Interviewer: The target is a hemerythrin-like domain-containing protein from Texcoconibacillus texcoconensis: MMQEQPSCFSAFAEPPTTYCTALRQLLDEHPLLREQMEAFQRTSLDVKKDIEEGRDGKTNMVRLHEQLQSFVTDIDPHSEREEGVLFPMMANYIGREGGPIAVMEYEHDQAKRHLALFFEEVEQKSIAELPKEAILKLANYANVVYTTLTDHFAKEEQILFPMAEKMLTDEEKESLQQKIAEIV

The starting nanobody, numbered sequentially along its chain, is: EVQLVESGGGLVQPGGSLRLSCAASGRISDFSEMGWYRQAPGKGRELVAGILVSFDFTGYADSVKGRFTISRDNAKNTLYLQMNSLRPEDTAVYYCAFRQNRSVTTSGELYRYWGQGTLVTVSS

The predicted pose of the binder on its target:
Amino acid sequence: MMQEQPSCFSAFAEPPTTYCTALRQLLDEHPLLREQMEAFQRTSLDVKKDIEEGRDGKTNMVRLHEQLQSFVTDIDPHSEREEGVLFPMMANYIGREGGPIAVMEYEHDQAKRHLALFFEEVEQKSIAELPKEAILKLANYANVVYTTLTDHFAKEEQILFPMAEKMLTDEEKESLQQKIAEIV
Amino acid sequence: EVQLVESGGGLVQPGGSLRLSCAASGRISDFSEMGWYRQAPGKGRELVAGILVSFDFTGYADSVKGRFTISRDNAKNTLYLQMNSLRPEDTAVYYCAFRQNRSVTTSGELYRYWGQGTLVTVSS
């Protein structure tokens, strides 16, 4: 049994070498998502380069749009497993305001907002009709998603998931596993 | 590779104050965690106060809350521990420690660097 009053000091302990099934699943979802993030970040830079060199950037913007559509399909259930299950469980131990959970939730909101801005713009007009300024703005939204989520994943891998492994009880780990399995 | 040098320990009467410093040879903003630990005679080393750099978040052992304050100065590459209202049970060797996590391309090896320690004695 963990201590009666949970403490943020578990974050300073040595990280575990093994993880429960649920946390291992969340960790193992990162490599594919990271590959997708690297790909759309490269495409966003290609769009910026196109504009700098006098091209319109629209072929690469179509590719970027397709990459982000695929990414949302994969990142949304991952984010929901964290927001809907993991983060609330951890917040019972370390609080939801003014600490690690607040930072994690803010970063999810930032990524979601910039994805929403991207898709709203592209859905209102076809890419073929967008001016260069809009194309650059869209590429920048993708870059913000990239920087936010790569930093976010690093915090989870290095601090948050080790912390969760140390603080959650076996019963909570089983509940986490069951609940995240229902999110597809 | 990183050297840590503690200073500021000494003999103080109960109720007194000391400020510990930990000077680092590298950039302290490059570390994911910084902390002060102590080891009293015959006891294990325990965390006293720590900073999670990525979250800009601090934590304290219950025994020192309200009396000790951890802080850092990135420009001077220095970590501090302000110790007020000192008690005899605070007598210990105090160590600073910095932790840097692995790069993305390697396994999760933890790199923690320790200072040599500075003795704090609280005695009437």

Designer: Every structure and binding outcome here comes from prediction, and nothing is measured.

Interviewer: What comes of changing the binder's leucine 52 to glycine and phenylalanine 57 to proline?

Designer: That scores below the starting design, which remains the baseline. Leu52 packs against target Ala11 and Phe12, and Phe57 against target Cys8, Gly99 and Pro100. The variant has no reliable placement, perhaps because it sheds hydrophobic surface and alters the CDR2 backbone.

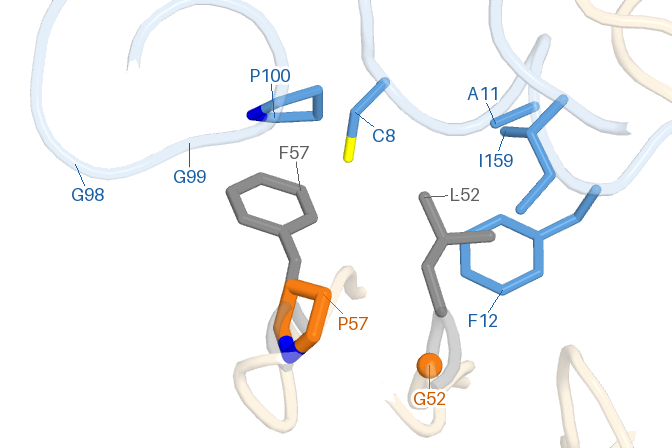
Leucine 52 to glycine and phenylalanine 57 to proline, overlaid on the earlier pose, with old side chains gray, new ones orange and target residues, including Phe12 and Pro100, blue. Here and below, any dashes link polar atoms that lie close in one sampled model; the description keeps to bonds found in a majority of the models.

Interviewer: And serine 54 to alanine with leucine 110 to phenylalanine?

Designer: The pair scores far above the baseline and replaces it. Ala54 keeps the contact with target Lys155, while the larger Phe110 reaches target Gln158 as well as Pro15. Binder Phe31 also settles against target Ala154, Lys155 and Gln158. Better coverage of that helix may outweigh contacts lost at target Ala11 and Gly99, though neither edit can take sole credit.

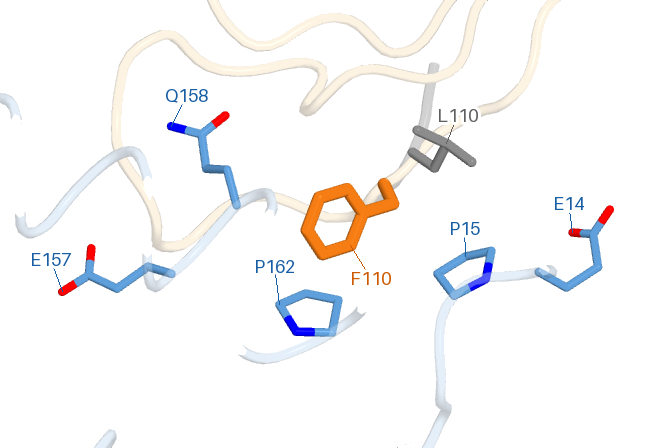
Leucine 110 to phenylalanine, near target Pro15 and Gln158.

Interviewer: What about phenylalanine 55 to valine and glycine 59 to leucine?

Designer: They are predicted to impair binding severely, leaving no dependable pose. Phe55 nestles among target Pro100, Val103, Met104, Lys155 and Ile159, a mostly hydrophobic patch that valine is probably too small to fill.

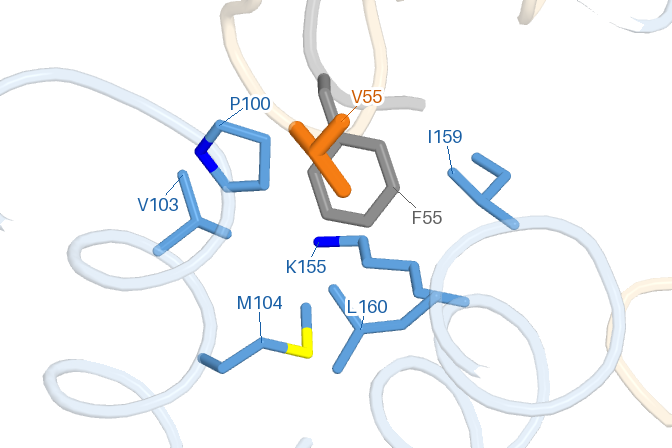
Phenylalanine 55 to valine, near target Val103, Met104 and Ile159.

Interviewer: How do leucine 52 to valine and arginine 99 to glycine fare?

Designer: They score far below the baseline. Leu52 lies against target Phe12, Ile159 and Met163, and Arg99 against target Pro15. Shortening both plausibly removes that support, but the variant's position is uncertain.

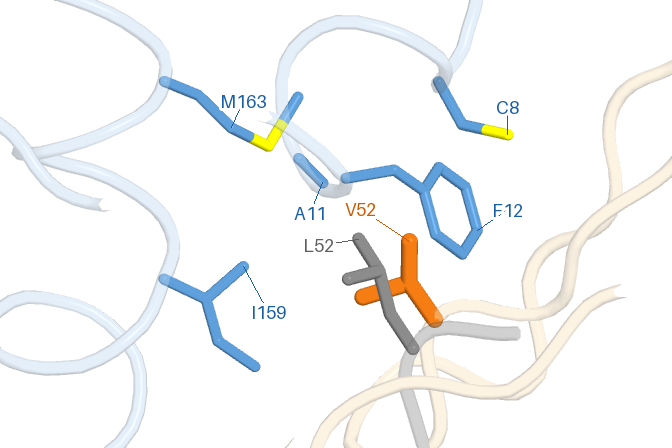
Leucine 52 to valine, near target Phe12, Ile159 and Met163.

Interviewer: And glutamate 33 to valine alone?

Designer: This edit is predicted to improve binding and is kept. Both side chains contact target Phe12, but valine likely suits the aromatic ring better than a carboxylate, which is costly to shield from water.

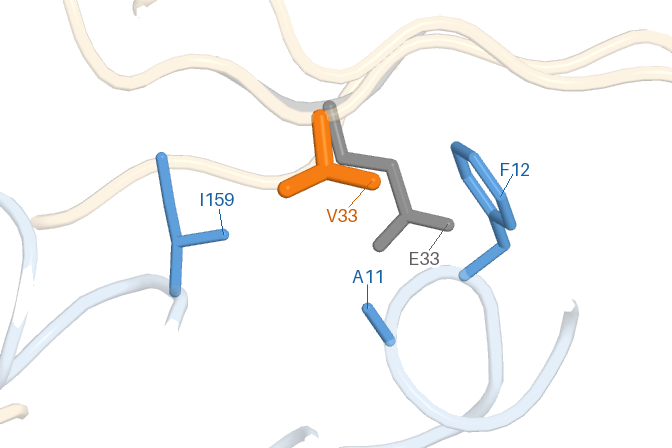
Glutamate 33 to valine, near target Phe12.

Interviewer: The next trial pairs phenylalanine 31 to tyrosine with phenylalanine 57 to tyrosine.

Designer: It scores above the baseline, so both edits carry forward. Tyr31 retains the ring's helix contacts and adds a hydrogen bond to target Asp151. Tyr57 stays on target Pro100, trading Ile94 for Gly99. The new bond may explain the gain, although the edits are not separated.

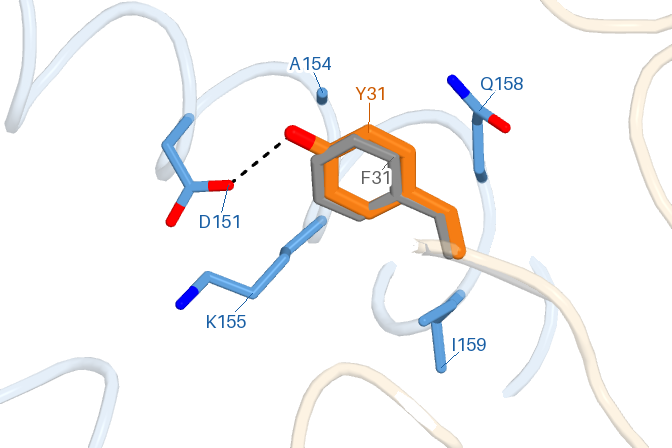
Phenylalanine 31 to tyrosine, near target Asp151 and Lys155.

Interviewer: What follows from tyrosine 57 to phenylalanine with arginine 99 to leucine?

Designer: Together they are predicted to impair binding. Phe57 adds target Cys8 and Phe9, and position 99 moves from target Pro15 to Phe12. The binder shifts, however, and Tyr31 loses target Asp151, Ala154 and Lys155, possibly the greater cost.

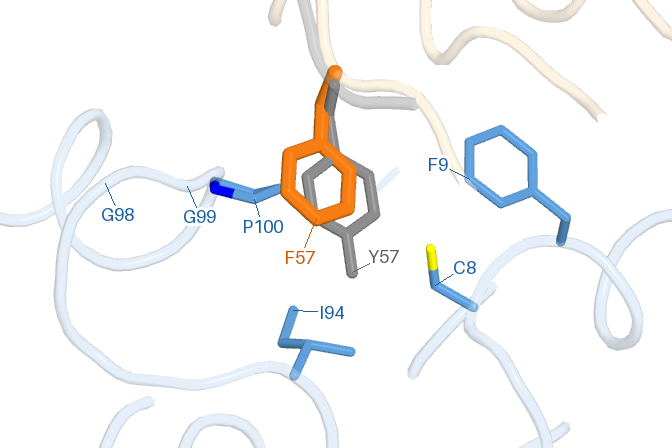
Tyrosine 57 to phenylalanine, near target Cys8, Phe9 and Pro100.

Interviewer: And tyrosine 31 to arginine with phenylalanine 55 to leucine?

Designer: That variant scores far below the baseline. Arg31 forms a salt bridge with target Asp151 and a hydrogen bond with Gln158, but Leu55 misses target Met104 and Leu160. New polar contacts apparently cannot make up for losing both rings.

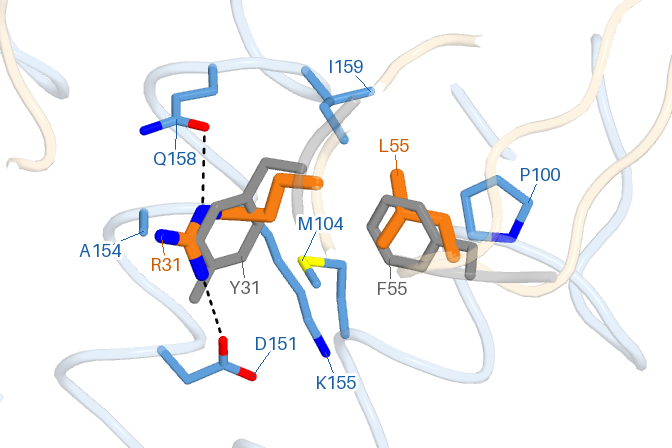
Tyrosine 31 to arginine and phenylalanine 55 to leucine, near target Asp151 and Met104.

Interviewer: What about serine 29 to methionine and glycine 59 to phenylalanine?

Designer: These are predicted to impair binding greatly. Met29 loses serine's light touch on target Gln158. Phe59 presses against target Cys8, Phe9 and Phe12, where glycine only grazes Phe9, but the binder moves and Tyr31 again loses its hydrogen bond and much of its packing.

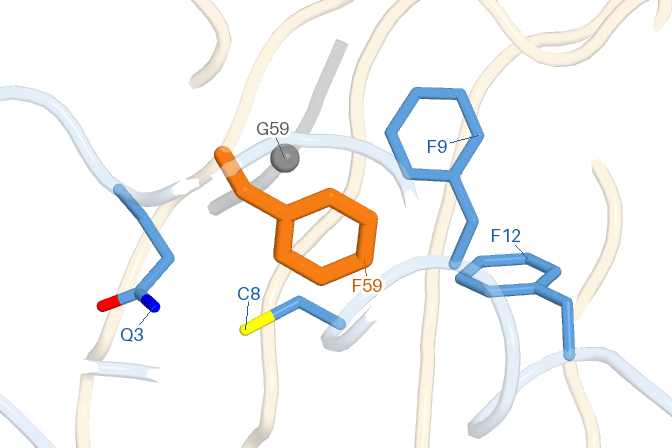
Glycine 59 to phenylalanine, near target Cys8, Phe9 and Phe12.

Interviewer: And serine 29 to tyrosine with tyrosine 31 to valine?

Designer: The result scores far below the baseline. Neither new residue holds a stable contact, so a ring at 29 does not seem to replace the one lying along the target helix at 31.

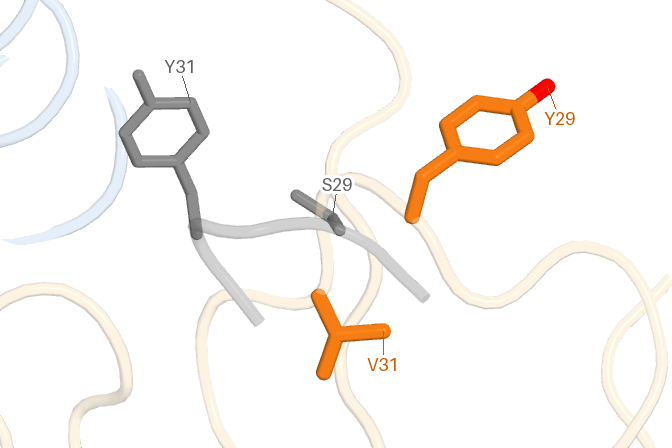
Serine 29 to tyrosine and tyrosine 31 to valine, with the old binder overlaid on the new pose.

Interviewer: How about arginine 99 to histidine and valine 104 to alanine, in CDR3?

Designer: They are predicted to impair binding sharply. His99 gives up target Pro15. Position 104, previously unengaged, meets target Tyr19, Leu27 and Glu157, but the altered pose pulls binder Tyr31 off target Asp151, Ala154 and Lys155, which looks like a poor exchange.

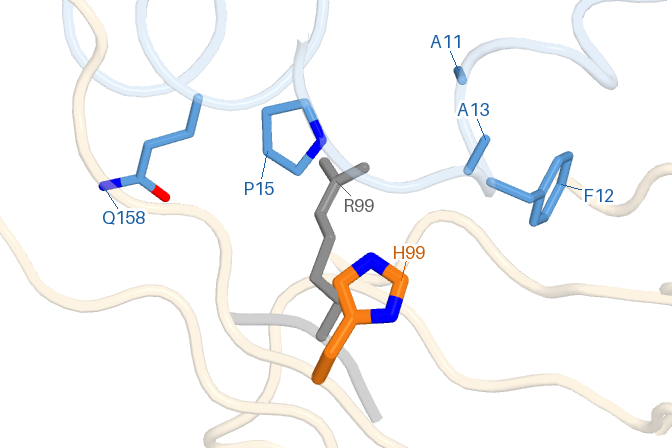
Arginine 99 to histidine, near target Phe12 and Pro15.

Interviewer: What do tyrosine 57 to tryptophan and arginine 99 to phenylalanine do?

Designer: They score about level with the baseline, which stands. Trp57 keeps target Pro100 and reaches Cys8, Phe12 and Ile94, while Phe99 keeps target Pro15 and adds Glu14. Binder Val33 loses target Phe12, perhaps offsetting those gains.

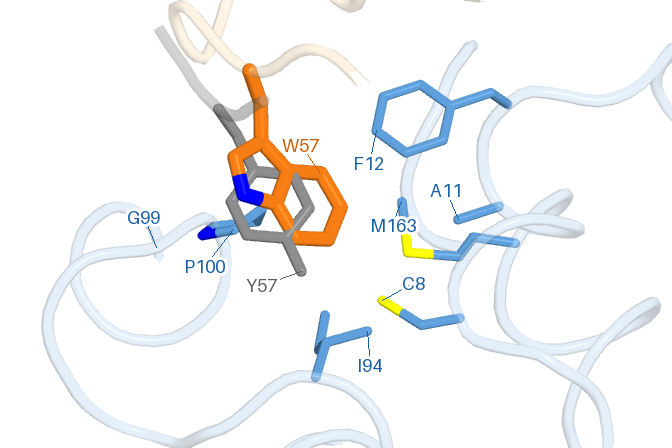
Tyrosine 57 to tryptophan, near target Cys8, Ile94 and Pro100.

Interviewer: And phenylalanine 110 to threonine with arginine 112 to threonine?

Designer: Predicted binding is essentially unchanged, and the pair is not kept. Thr110 holds target Gln158 but loses Pro15, and Thr112 drops arginine's faint contacts with the target loop. The ring at 110 thus appears dispensable here.

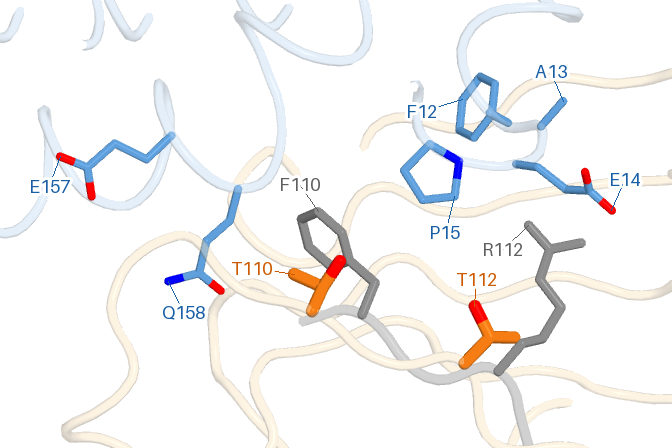
Phenylalanine 110 to threonine and arginine 112 to threonine, near target Pro15 and Gln158.

Interviewer: What about glycine 59 to methionine and asparagine 101 to tyrosine?

Designer: The variant roughly ties, so the baseline stays. Tyr101 contacts target Gln158 as asparagine does, and Met59 covers target Cys8, Phe9 and Phe12. A flexible chain apparently fits at 59, without evident benefit.

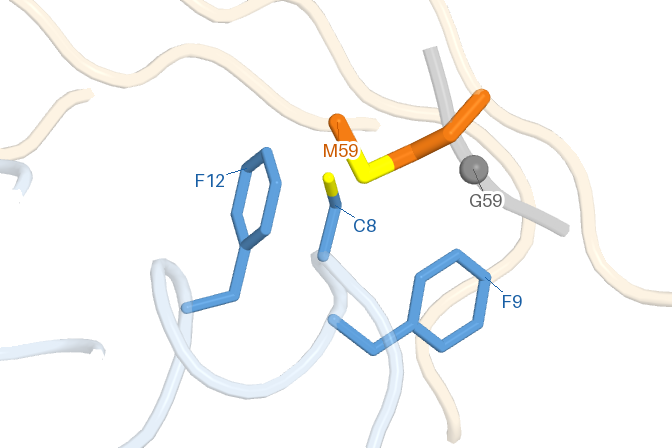
Glycine 59 to methionine, near target Cys8, Phe9 and Phe12.

Interviewer: And tyrosine 31 to tryptophan with valine 33 to arginine?

Designer: This scores far below the baseline and yields no trustworthy pose. Tryptophan lacks tyrosine's hydroxyl for target Asp151, and arginine would put bulk and charge beside target Phe12. Either could be responsible.

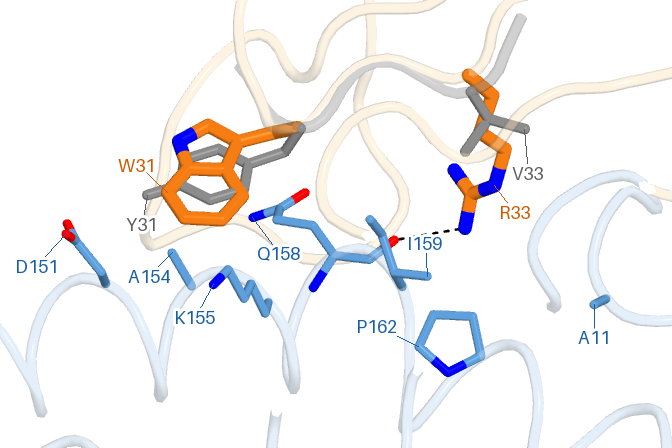
Tyrosine 31 to tryptophan and valine 33 to arginine, near target Asp151 and Ile159.

Interviewer: How do methionine 34 to lysine and arginine 112 to threonine fare?

Designer: They are predicted to improve binding, and both are kept. Lys34, like methionine, only brushes target Phe12, but Thr112 now rests on target Ala13 and hydrogen-bonds to its backbone. The pose shifts, bringing binder Val33 onto target Phe9 and binder Tyr37 onto target Phe12. Thr112 makes no such contacts alongside Thr110, so context seems to matter. The contacts do not explain Lys34's part.

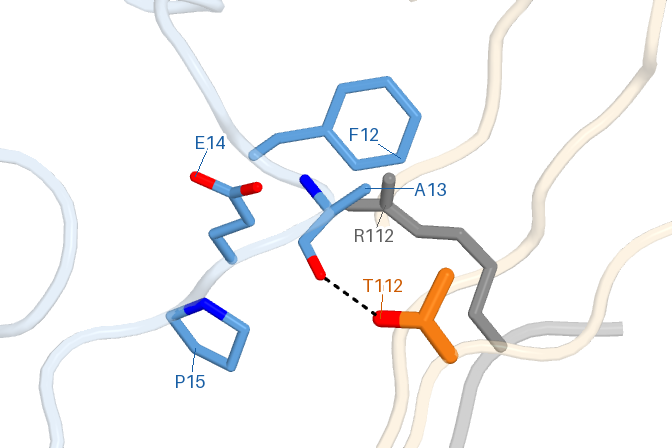
Arginine 112 to threonine, near target Phe12 and Ala13.

Interviewer: Which design is best overall?

Designer: That last one, which scores far above the start: EVQLVESGGGLVQPGGSLRLSCAASGRISDYSVKGWYRQAPGKGRELVAGILVAFDYTGYADSVKGRFTISRDNAKNTLYLQMNSLRPEDTAVYYCAFRQNRSVTTSGEFYTYWGQGTLVTVSS

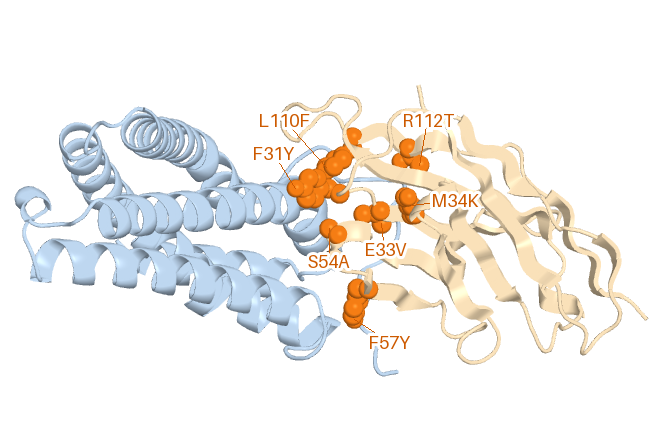
The final complex, with the target pale blue, the binder pale orange and side chains that differ from the start as orange spheres.

Interviewer: So what does this target want from a binder?

Designer: The predictions favor two aromatic anchors on its helices: binder Phe55 in the hydrophobic patch around target Met104 and Ile159, and binder Tyr31 bonded to target Asp151. Around the target loop's Phe9 and Phe12, they favor nonpolar binder residues, namely Val33, Leu47 and Leu52, with binder Tyr37 and Thr112 hydrogen-bonding to that loop's backbone. An aromatic at binder 57 suits target Pro100, and arginine or phenylalanine at 99 reaches target Pro15.

They disfavor shrinking binder 52 or 55, replacing Tyr31, placing charge at 33, and gaining contacts elsewhere at Tyr31's expense. Only the valine at 33 is tested alone, so the other preferences are inferred from paired edits and modelled contacts.